Target, the nitrogen fixation protein NifX from Caenispirillum bisanense (possibly a single domain of it): MKIALATQDCTRVDAHFGWAAHFMLYDVTPDGARFLRLVRFRGPLAADGDASKLAPKLRALRGCRLVLASAVGLEARAHLRRMDVEPVTALAGAPVDAALGALRDTLRRRPPPWLRRALQSERRRPPP

Starting design, an 89-residue minibinder: EEEEGEEEEEIDLSDADPELNEEFNEIMEEWSKFFRKKRKKAIKKAKEEGDKELARKVEKRFRKLNLKVIEALVDIFRKIARRRRRRRR

Computed backbone of the complex, before any changes:
Amino acid sequence: MKIALATQDCTRVDAHFGWAAHFMLYDVTPDGARFLRLVRFRGPLAADGDASKLAPKLRALRGCRLVLASAVGLEARAHLRRMDVEPVTALAGAPVDAALGALRDTLRRRPPPWLRRALQSERRRPPP
Amino acid sequence: EEEEGEEEEEIDLSDADPELNEEFNEIMEEWSKFFRKKRKKAIKKAKEEGDKELARKVEKRFRKLNLKVIEALVDIFRKIARRRRRRRR
């Protein structure tokens, strides 16, 4: 399962989705977390109302099922839903390796409803 | 390489050969564990000296260091992956 972590400096899941300086992308399985790529975002970080700032972030999430962030605005949530990307804030502030570990443990045991829904939506919604 | 890709610069290692990708992920995992331990230790030391502002400053410097290390590792492994592709005929 491919996921993205919204982070300011690759240390914690501490970025608001719209203001993230970096996305770290991983393929998470019960057996481990495999780093896929680092996406860097530069330029002025517009917090509100600028759709041009969301497009690069939404484009970076192609193939992802989850995005972990400290917060996600209503407009961003609507775009993410159309892409079948579940926004998750439950791990806000967690160190990156701790957040990856929590996802791995959840996949091994009993996925919560939000994760189970994300995994099922991948099967129910046809790819574009 | 100009700055035109900086707003969404993507450093992709998913297509690197399997051995190179495994080496990268191993180093990243070891770095994350090492960094977390050292950062906690330094912050605890700063707090024991009774200075909360020093602890905040130490954490900020450690986070900048972590970012620089991660970017360097990703850039280095990307360059290795490109060189291996160019040698392949």

The site centered on a target strand running from Ala33 to Phe41, where arginines alternate with largely hydrophobic residues. Binder residues 7 to 13 ran alongside it, pairing backbone to backbone from target Leu36 to Arg42. The binder's two helices covered target Phe35, His22 and the loop from Asp9 to Arg12, and the first helix also reached target Asp97.

All structures and binding outcomes here were predicted by computation, and none was measured. Each candidate was made from the best design so far, called the reference, and compared with it.

As a pair, p.Lys40Asp/p.Asn66Phe appeared to strongly disfavor predicted binding. Binder Lys40, in the first helix, had made no stable target contact. Binder Asn66, in the second, had hydrogen-bonded to target Thr11 and the Cys10 backbone, which a phenylalanine side chain cannot do. The candidate could not be placed reliably on the target, so the loss could not be traced to either edit.

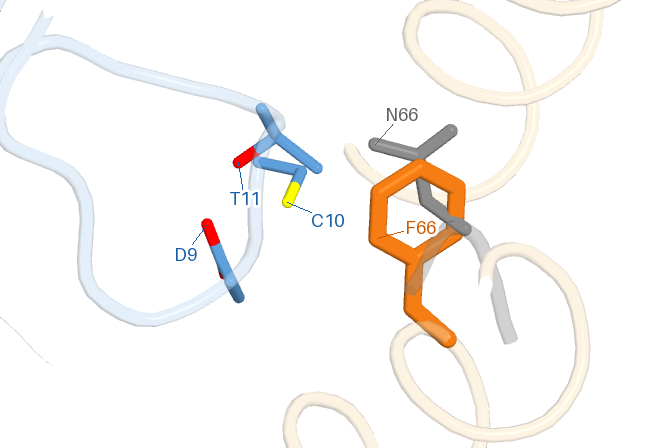
The p.Asn66Phe edit beside target Asp9, Cys10 and Thr11, with the old side chain in gray, the new one in orange and target residues in blue. Each close-up shows one of several predicted models, with close polar atoms joined by dashes; a bond that most other predictions lack is treated as absent in the text.

The p.Asn25Gly/p.Arg39Gln candidate's affinity was estimated to be lower than that of the reference. In the binder's first helix, Asn25 had rested against target Arg34 and Phe35 and hydrogen-bonded to the Phe35 backbone, while Arg39 had sat near the like-charged target Arg12. No dependable complex emerged. Glycine leaves no side chain for contact and tends to destabilize helices, which may have outweighed any relief of charge repulsion.

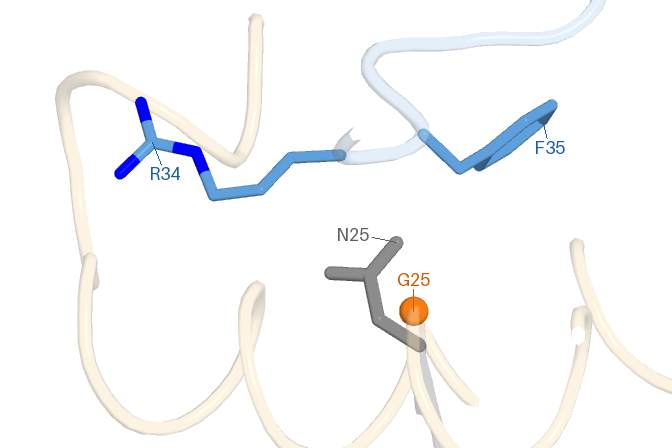
The p.Asn25Gly edit beside target Arg34 and Phe35.

Judged against the reference, p.Arg39Gln/p.Asn66Phe had a far looser predicted hold on the target. It removed the binder's positive charge near target Arg12 and its side-chain hydrogen bonds to target Cys10 and Thr11. Its placement was again uncertain, and neither edit had been tried alone.

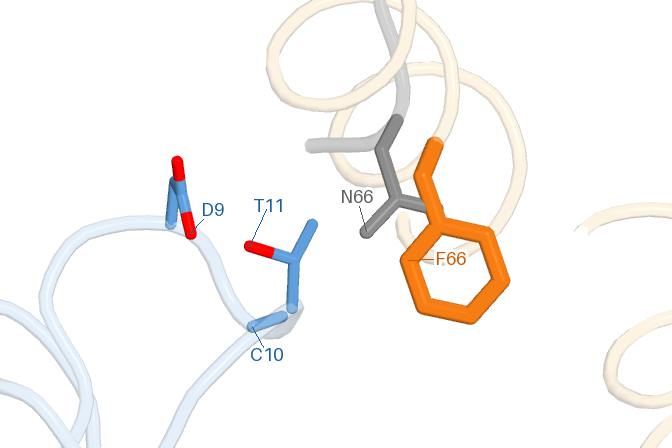
The p.Asn66Phe edit near target Asp9, Cys10 and Thr11.

For p.Glu59Lys/p.Val74Thr, the prediction was much worse binding. Both positions lay in the binder's second helix, where Glu59 had grazed target Arg12 and Val74 had leaned on target Phe35. A positive charge near an arginine and a hydroxyl against an aromatic ring were both plausible liabilities, but there was no trustworthy model to tell them apart.

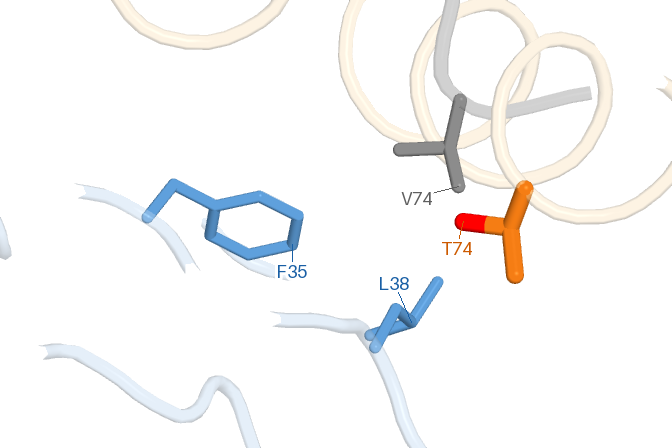
The p.Val74Thr edit beside target Phe35 and Leu38.

Taken on its own, p.Glu9Lys appeared to be neutral for predicted binding. In the binder's strand, Glu9 had formed a backbone hydrogen bond and a salt bridge with target Arg40, whereas Lys9 made no lasting contact. The contacts did not explain why that loss cost so little, though the result suggested the salt bridge was dispensable. The starting design remained the reference.

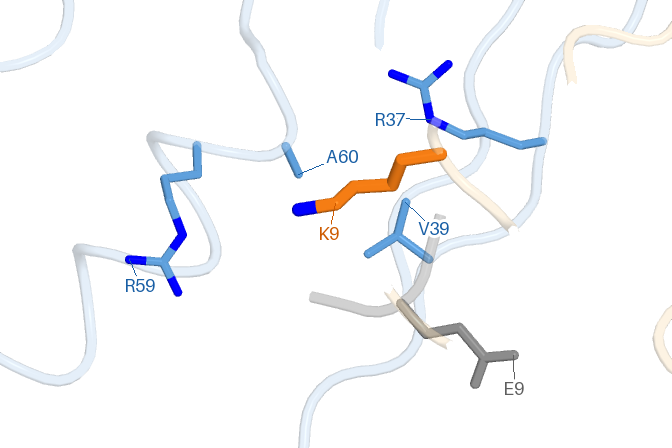
The p.Glu9Lys edit with target Arg37, Val39, Arg59 and Ala60, the old binder laid onto the new pose.

The p.Glu7Lys/p.Leu13Phe/p.Arg63Phe candidate's affinity was estimated to be far below that of the reference. Binder Glu7 and Leu13 had flanked the strand, making backbone bonds to target Arg42 and Leu36 respectively. Binder Arg63, in the second helix, had lain against target Asp9 and Thr11 and formed salt bridges with Asp9 and Asp14. Phenylalanine would suit that acidic patch poorly, but with three edits and no reliable complex, the cause stayed open.

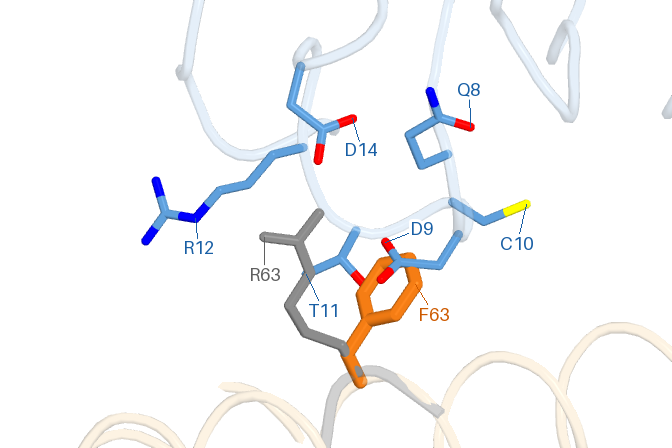
The p.Arg63Phe edit near target Asp9, Thr11, Arg12 and Asp14, the candidate laid onto the earlier design's pose.

Compared with the reference, p.Arg63His/p.Asn66Gln had a much looser modeled hold. Both binder positions faced the target loop around Cys10. Histidine is shorter than arginine and mostly uncharged, so it probably could not replace the salt bridges, and glutamine would carry the amide farther out than asparagine. These remained guesses, since the binding mode was unresolved.

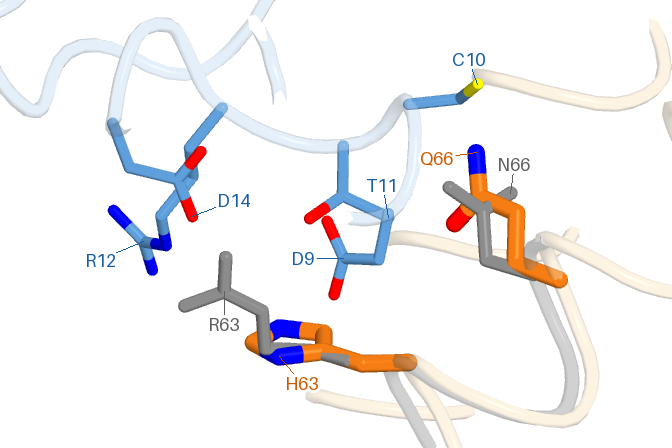
The p.Arg63His/p.Asn66Gln edits beside target Asp9, Cys10, Thr11, Arg12 and Asp14.

For p.Asn25Met, the prediction was better binding. Binder Met25 gave up the asparagine's hydrogen bond and its contact with target Arg34, kept touching target Phe35, and reached target Tyr26 and Ala33. A long, flexible, nonpolar side chain apparently filled this hydrophobic patch better than a short amide, consistent with the loss in the candidate carrying glycine here.

Nearby, binder Leu13 settled against target Phe35, Ser14 met target Leu36, and Ala16 made a backbone-mediated hydrogen bond with target Arg34. Binder Met28 lost contact with target Phe35, as did Arg63 with target Thr11. This candidate became the reference.

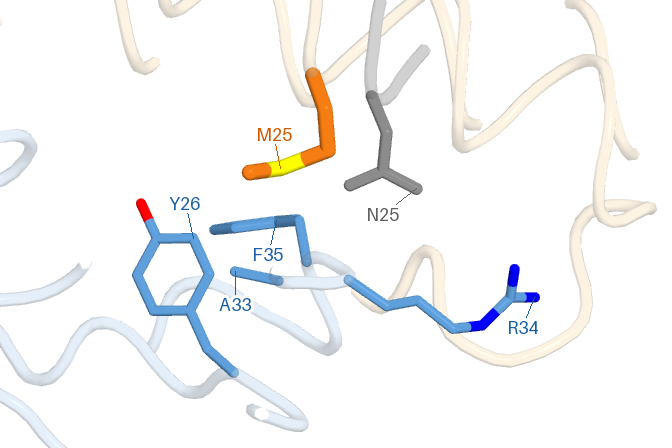
The p.Asn25Met edit among target Tyr26, Ala33, Arg34 and Phe35.

Together, p.Glu10Lys/p.Asp12Tyr/p.Glu71Met appeared to strongly disfavor predicted binding. Binder Asp12 had formed a salt bridge with target Arg37, binder Glu10 had lain close by against target Val39, and binder Glu71 had paired with target Arg40. No convincing complex was obtained. Removing three acids and adding a lysine opposite an arginine-rich strand probably spoiled the charge match.

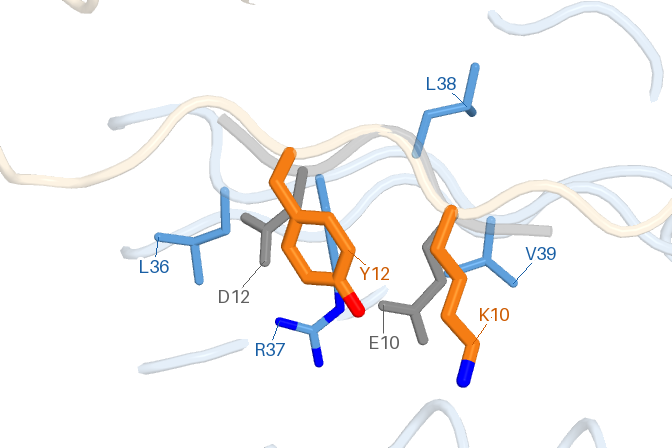
The p.Glu10Lys/p.Asp12Tyr edits beside target Leu36, Arg37, Leu38 and Val39.

The p.Glu7Gly/p.Glu9Leu/p.Leu67Val candidate's affinity was estimated to be higher than that of the reference. Binder Gly7 kept the backbone bond to target Arg42. Binder Leu9 kept the one to target Arg40 and lay along that residue, replacing the salt bridges Glu9 had been making with both arginines. In the second helix, Val67 still touched target Asp9 and His22 but no longer Cys10, and binder Arg63 lost its salt bridge to target Asp14.

The aliphatic stem of an arginine can serve as a nonpolar surface, which may have suited leucine, though no edit was isolated. All three were carried forward.

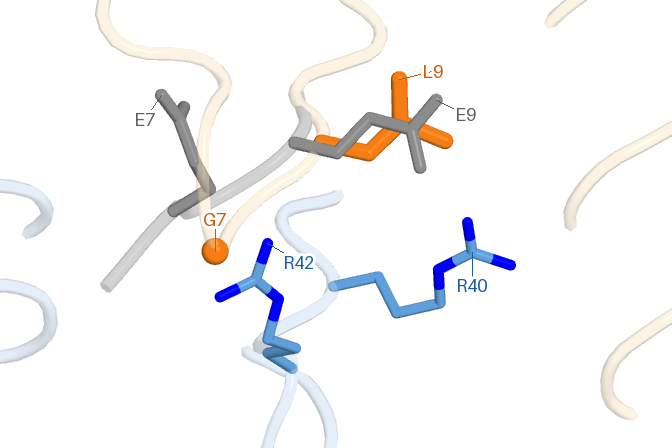
The p.Glu7Gly/p.Glu9Leu edits beside target Arg40 and Arg42.

Judged against the reference, p.Glu8Ile/p.Glu10Val had a firmer predicted hold. Binder Ile8 retained the glutamate's contacts with target Phe41 and Pro56 and added Leu45, while binder Val10 stayed against target Val39. Both new residues are nonpolar and beta-branched, so they probably matched these hydrophobic neighbors and stabilized the binder's strand. The pair joined the reference, with their separate contributions unknown.

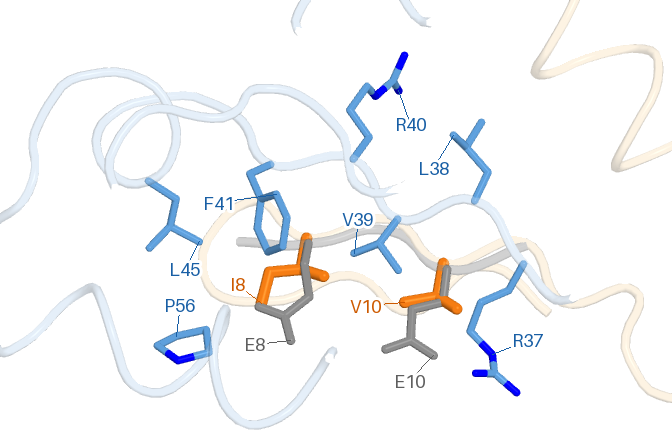
The p.Glu8Ile/p.Glu10Val edits near target Val39, Phe41, Leu45 and Pro56.

For p.Met28Tyr/p.Glu29Ser, predicted binding was about the same. Binder Met28 had only brushed target Met24, whereas Tyr28 nestled against target Met24 and Val96 and hydrogen-bonded to the target's Cys10 backbone. Binder Ser29 bonded to target Asp97, where Glu29 had had no consistent partner. Binder Arg36 gained contact with target Pro95, and the salt bridge to target Asp9 passed from binder Arg63 to Arg39. The added contacts left the flat outcome unexplained, and neither edit was kept.

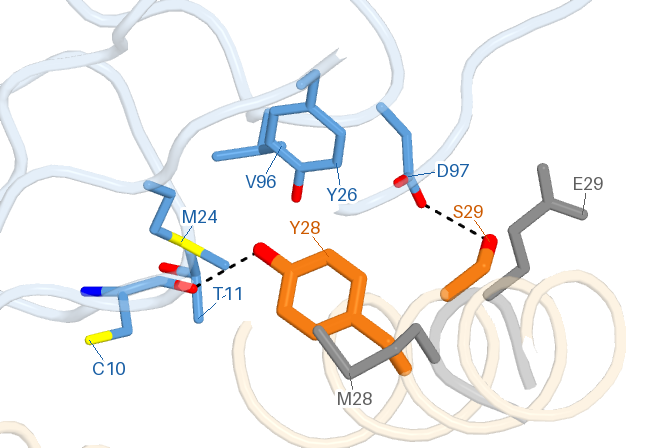
The p.Met28Tyr/p.Glu29Ser edits near target Cys10, Met24, Val96 and Asp97.

In combination, p.Met28Tyr/p.Asn66Phe appeared to favor predicted binding. Binder Tyr28 again bonded to the target's Cys10 backbone and touched target Met24 and Val96. Binder Asn66 had by now been bonding to the target's Asp9 backbone and touching Thr11, and Phe66 instead lay across target Cys10 and Thr11. Binder Ser32 gained a hydrogen bond to target Thr11, Glu29 came up against the like-charged target Asp97, and Arg63 lost its salt bridge to target Asp9.

The two rings may have enclosed the target loop more fully than either could alone. Phe66 had earlier appeared in two much weaker candidates, so its value may have depended on its surroundings, or the accompanying edits may have caused those losses. This candidate became the reference.

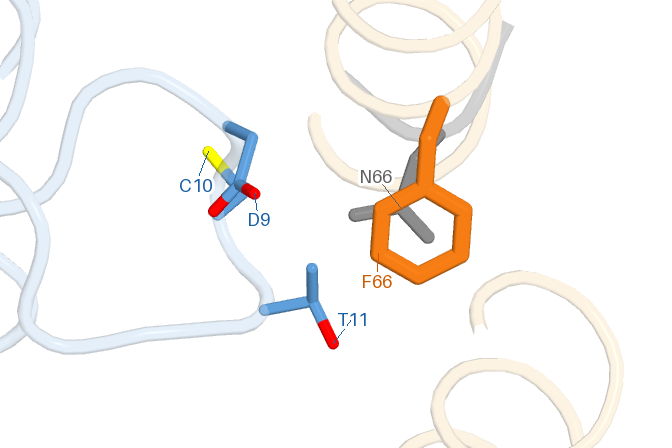
The p.Asn66Phe edit next to target Asp9, Cys10 and Thr11.

The p.Glu71Gly candidate's affinity was estimated to be far lower than that of the reference. From the binder's second helix, Glu71 had hydrogen-bonded to target His22, formed a salt bridge with target Arg40, and rested against Arg40 and Leu38. With glycine, no credible placement remained. This single edit showed that the position mattered in the predictions, probably through those contacts and perhaps also through helix stability.

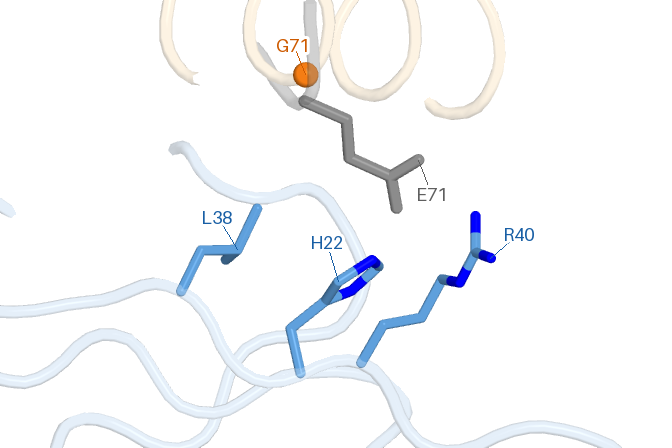
The p.Glu71Gly edit with target His22, Leu38 and Arg40, the candidate laid onto the earlier design's pose.

Against the reference, p.Glu59Asp/p.Ile70Leu/p.Glu71Asp had a far looser predicted hold. Binder Asp59 lost the glutamate's marginal contact with target Arg12, and Leu70 touched target Cys10 as isoleucine had. Binder Asp71 kept the salt bridge to target Arg40 but lost the His22 hydrogen bond and the close fit against Leu38 and Arg40. Binder Ser32 and Arg36 also let go of target Thr11, although Arg63 regained its salt bridge to target Asp9. Charge alone seemed insufficient at position 71, but the other edits may have contributed.

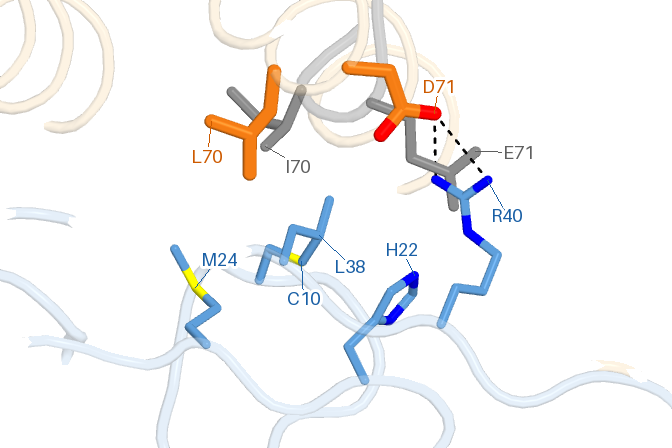
The p.Ile70Leu/p.Glu71Asp edits among target Cys10, His22, Leu38 and Arg40.

For p.Glu4Met/p.Arg39Ser, the prediction was roughly unchanged binding. Binder position 4, in the N-terminal loop, engaged the target with neither side chain. Binder Ser39 shed both the arginine's salt bridge to target Asp9 and its repulsion with target Arg12. Binder Arg63 took up both and also paired with target Asp14, so the exchange may have evened out. The reference stayed as it was.

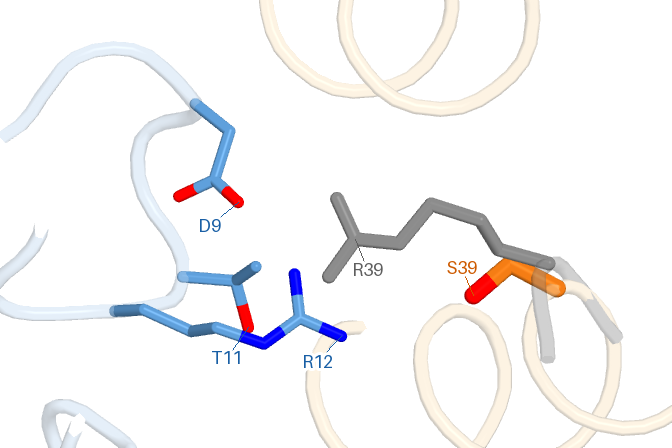
The p.Arg39Ser edit beside target Asp9, Thr11 and Arg12.

Taken together, p.Glu6Gly/p.Lys47Glu appeared to be neutral for predicted binding. Binder Glu6 had skimmed target Leu45, and Gly6 was similarly peripheral to target Arg42 and Leu45. Binder position 47, in the first helix, had no stable target contact before or after. Binder Ile8 slipped off target Leu45 and Glu29 was no longer close to target Asp97, with little net effect. Neither edit was kept.

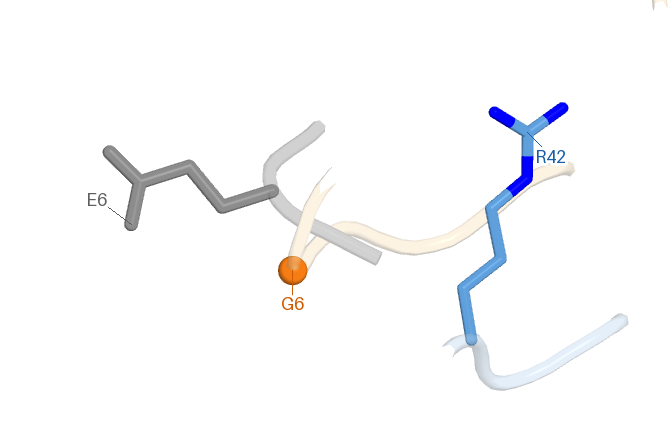
The p.Glu6Gly edit near target Arg42.

The best design overall was therefore the reference established by p.Met28Tyr/p.Asn66Phe. It differed from the start by p.Glu7Gly/p.Glu8Ile/p.Glu9Leu/p.Glu10Val/p.Asn25Met/p.Met28Tyr/p.Asn66Phe/p.Leu67Val and was predicted to bind far better, with a confidently modeled interface.

Final design: EEEEGEGILVIDLSDADPELNEEFMEIYEEWSKFFRKKRKKAIKKAKEEGDKELARKVEKRFRKLFVKVIEALVDIFRKIARRRRRRRR

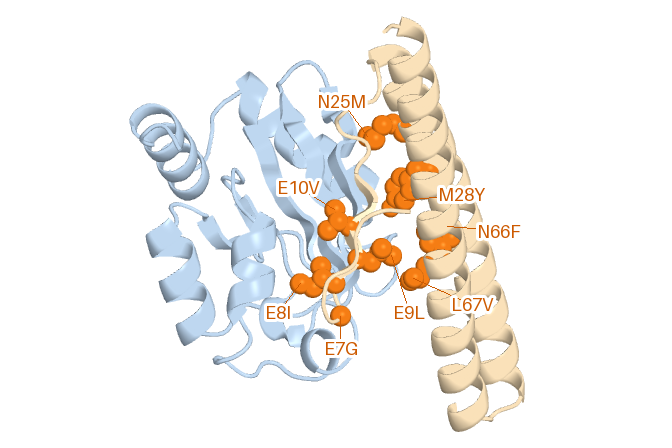
The whole final complex, with the target in pale blue, the binder in pale orange and the side chains that differ from the start as orange spheres.

The predictions favored a binder that paired its backbone with target Leu36, Leu38, Arg40 and Arg42. Despite the target's many arginines, nonpolar side chains did well at binder positions 8 to 10, facing target Val39, Arg40, Phe41 and Pro56. Around target Phe35, the preferred design had a hydrophobic cluster of binder Leu13, Phe24, Met25 and Val74, with methionine at 25 the only gain shown by a single edit. Around target Cys10 and Thr11, the predictions favored binder Tyr28 and Phe66 together.

Charge appeared most useful in particular places: binder Glu71, long enough to span target His22 and Arg40, and possibly binder Asp12 opposite target Arg37, though it was never changed alone. Binder positions 4, 6, 39 and 47 tolerated the edits made to the final design. The predictions argued against shortening or removing the side chain at 71 and, less directly, against glycine at 25, a polar residue at 74, replacing Arg63, or stripping several acids at once from the face that met target Arg37 and Arg40.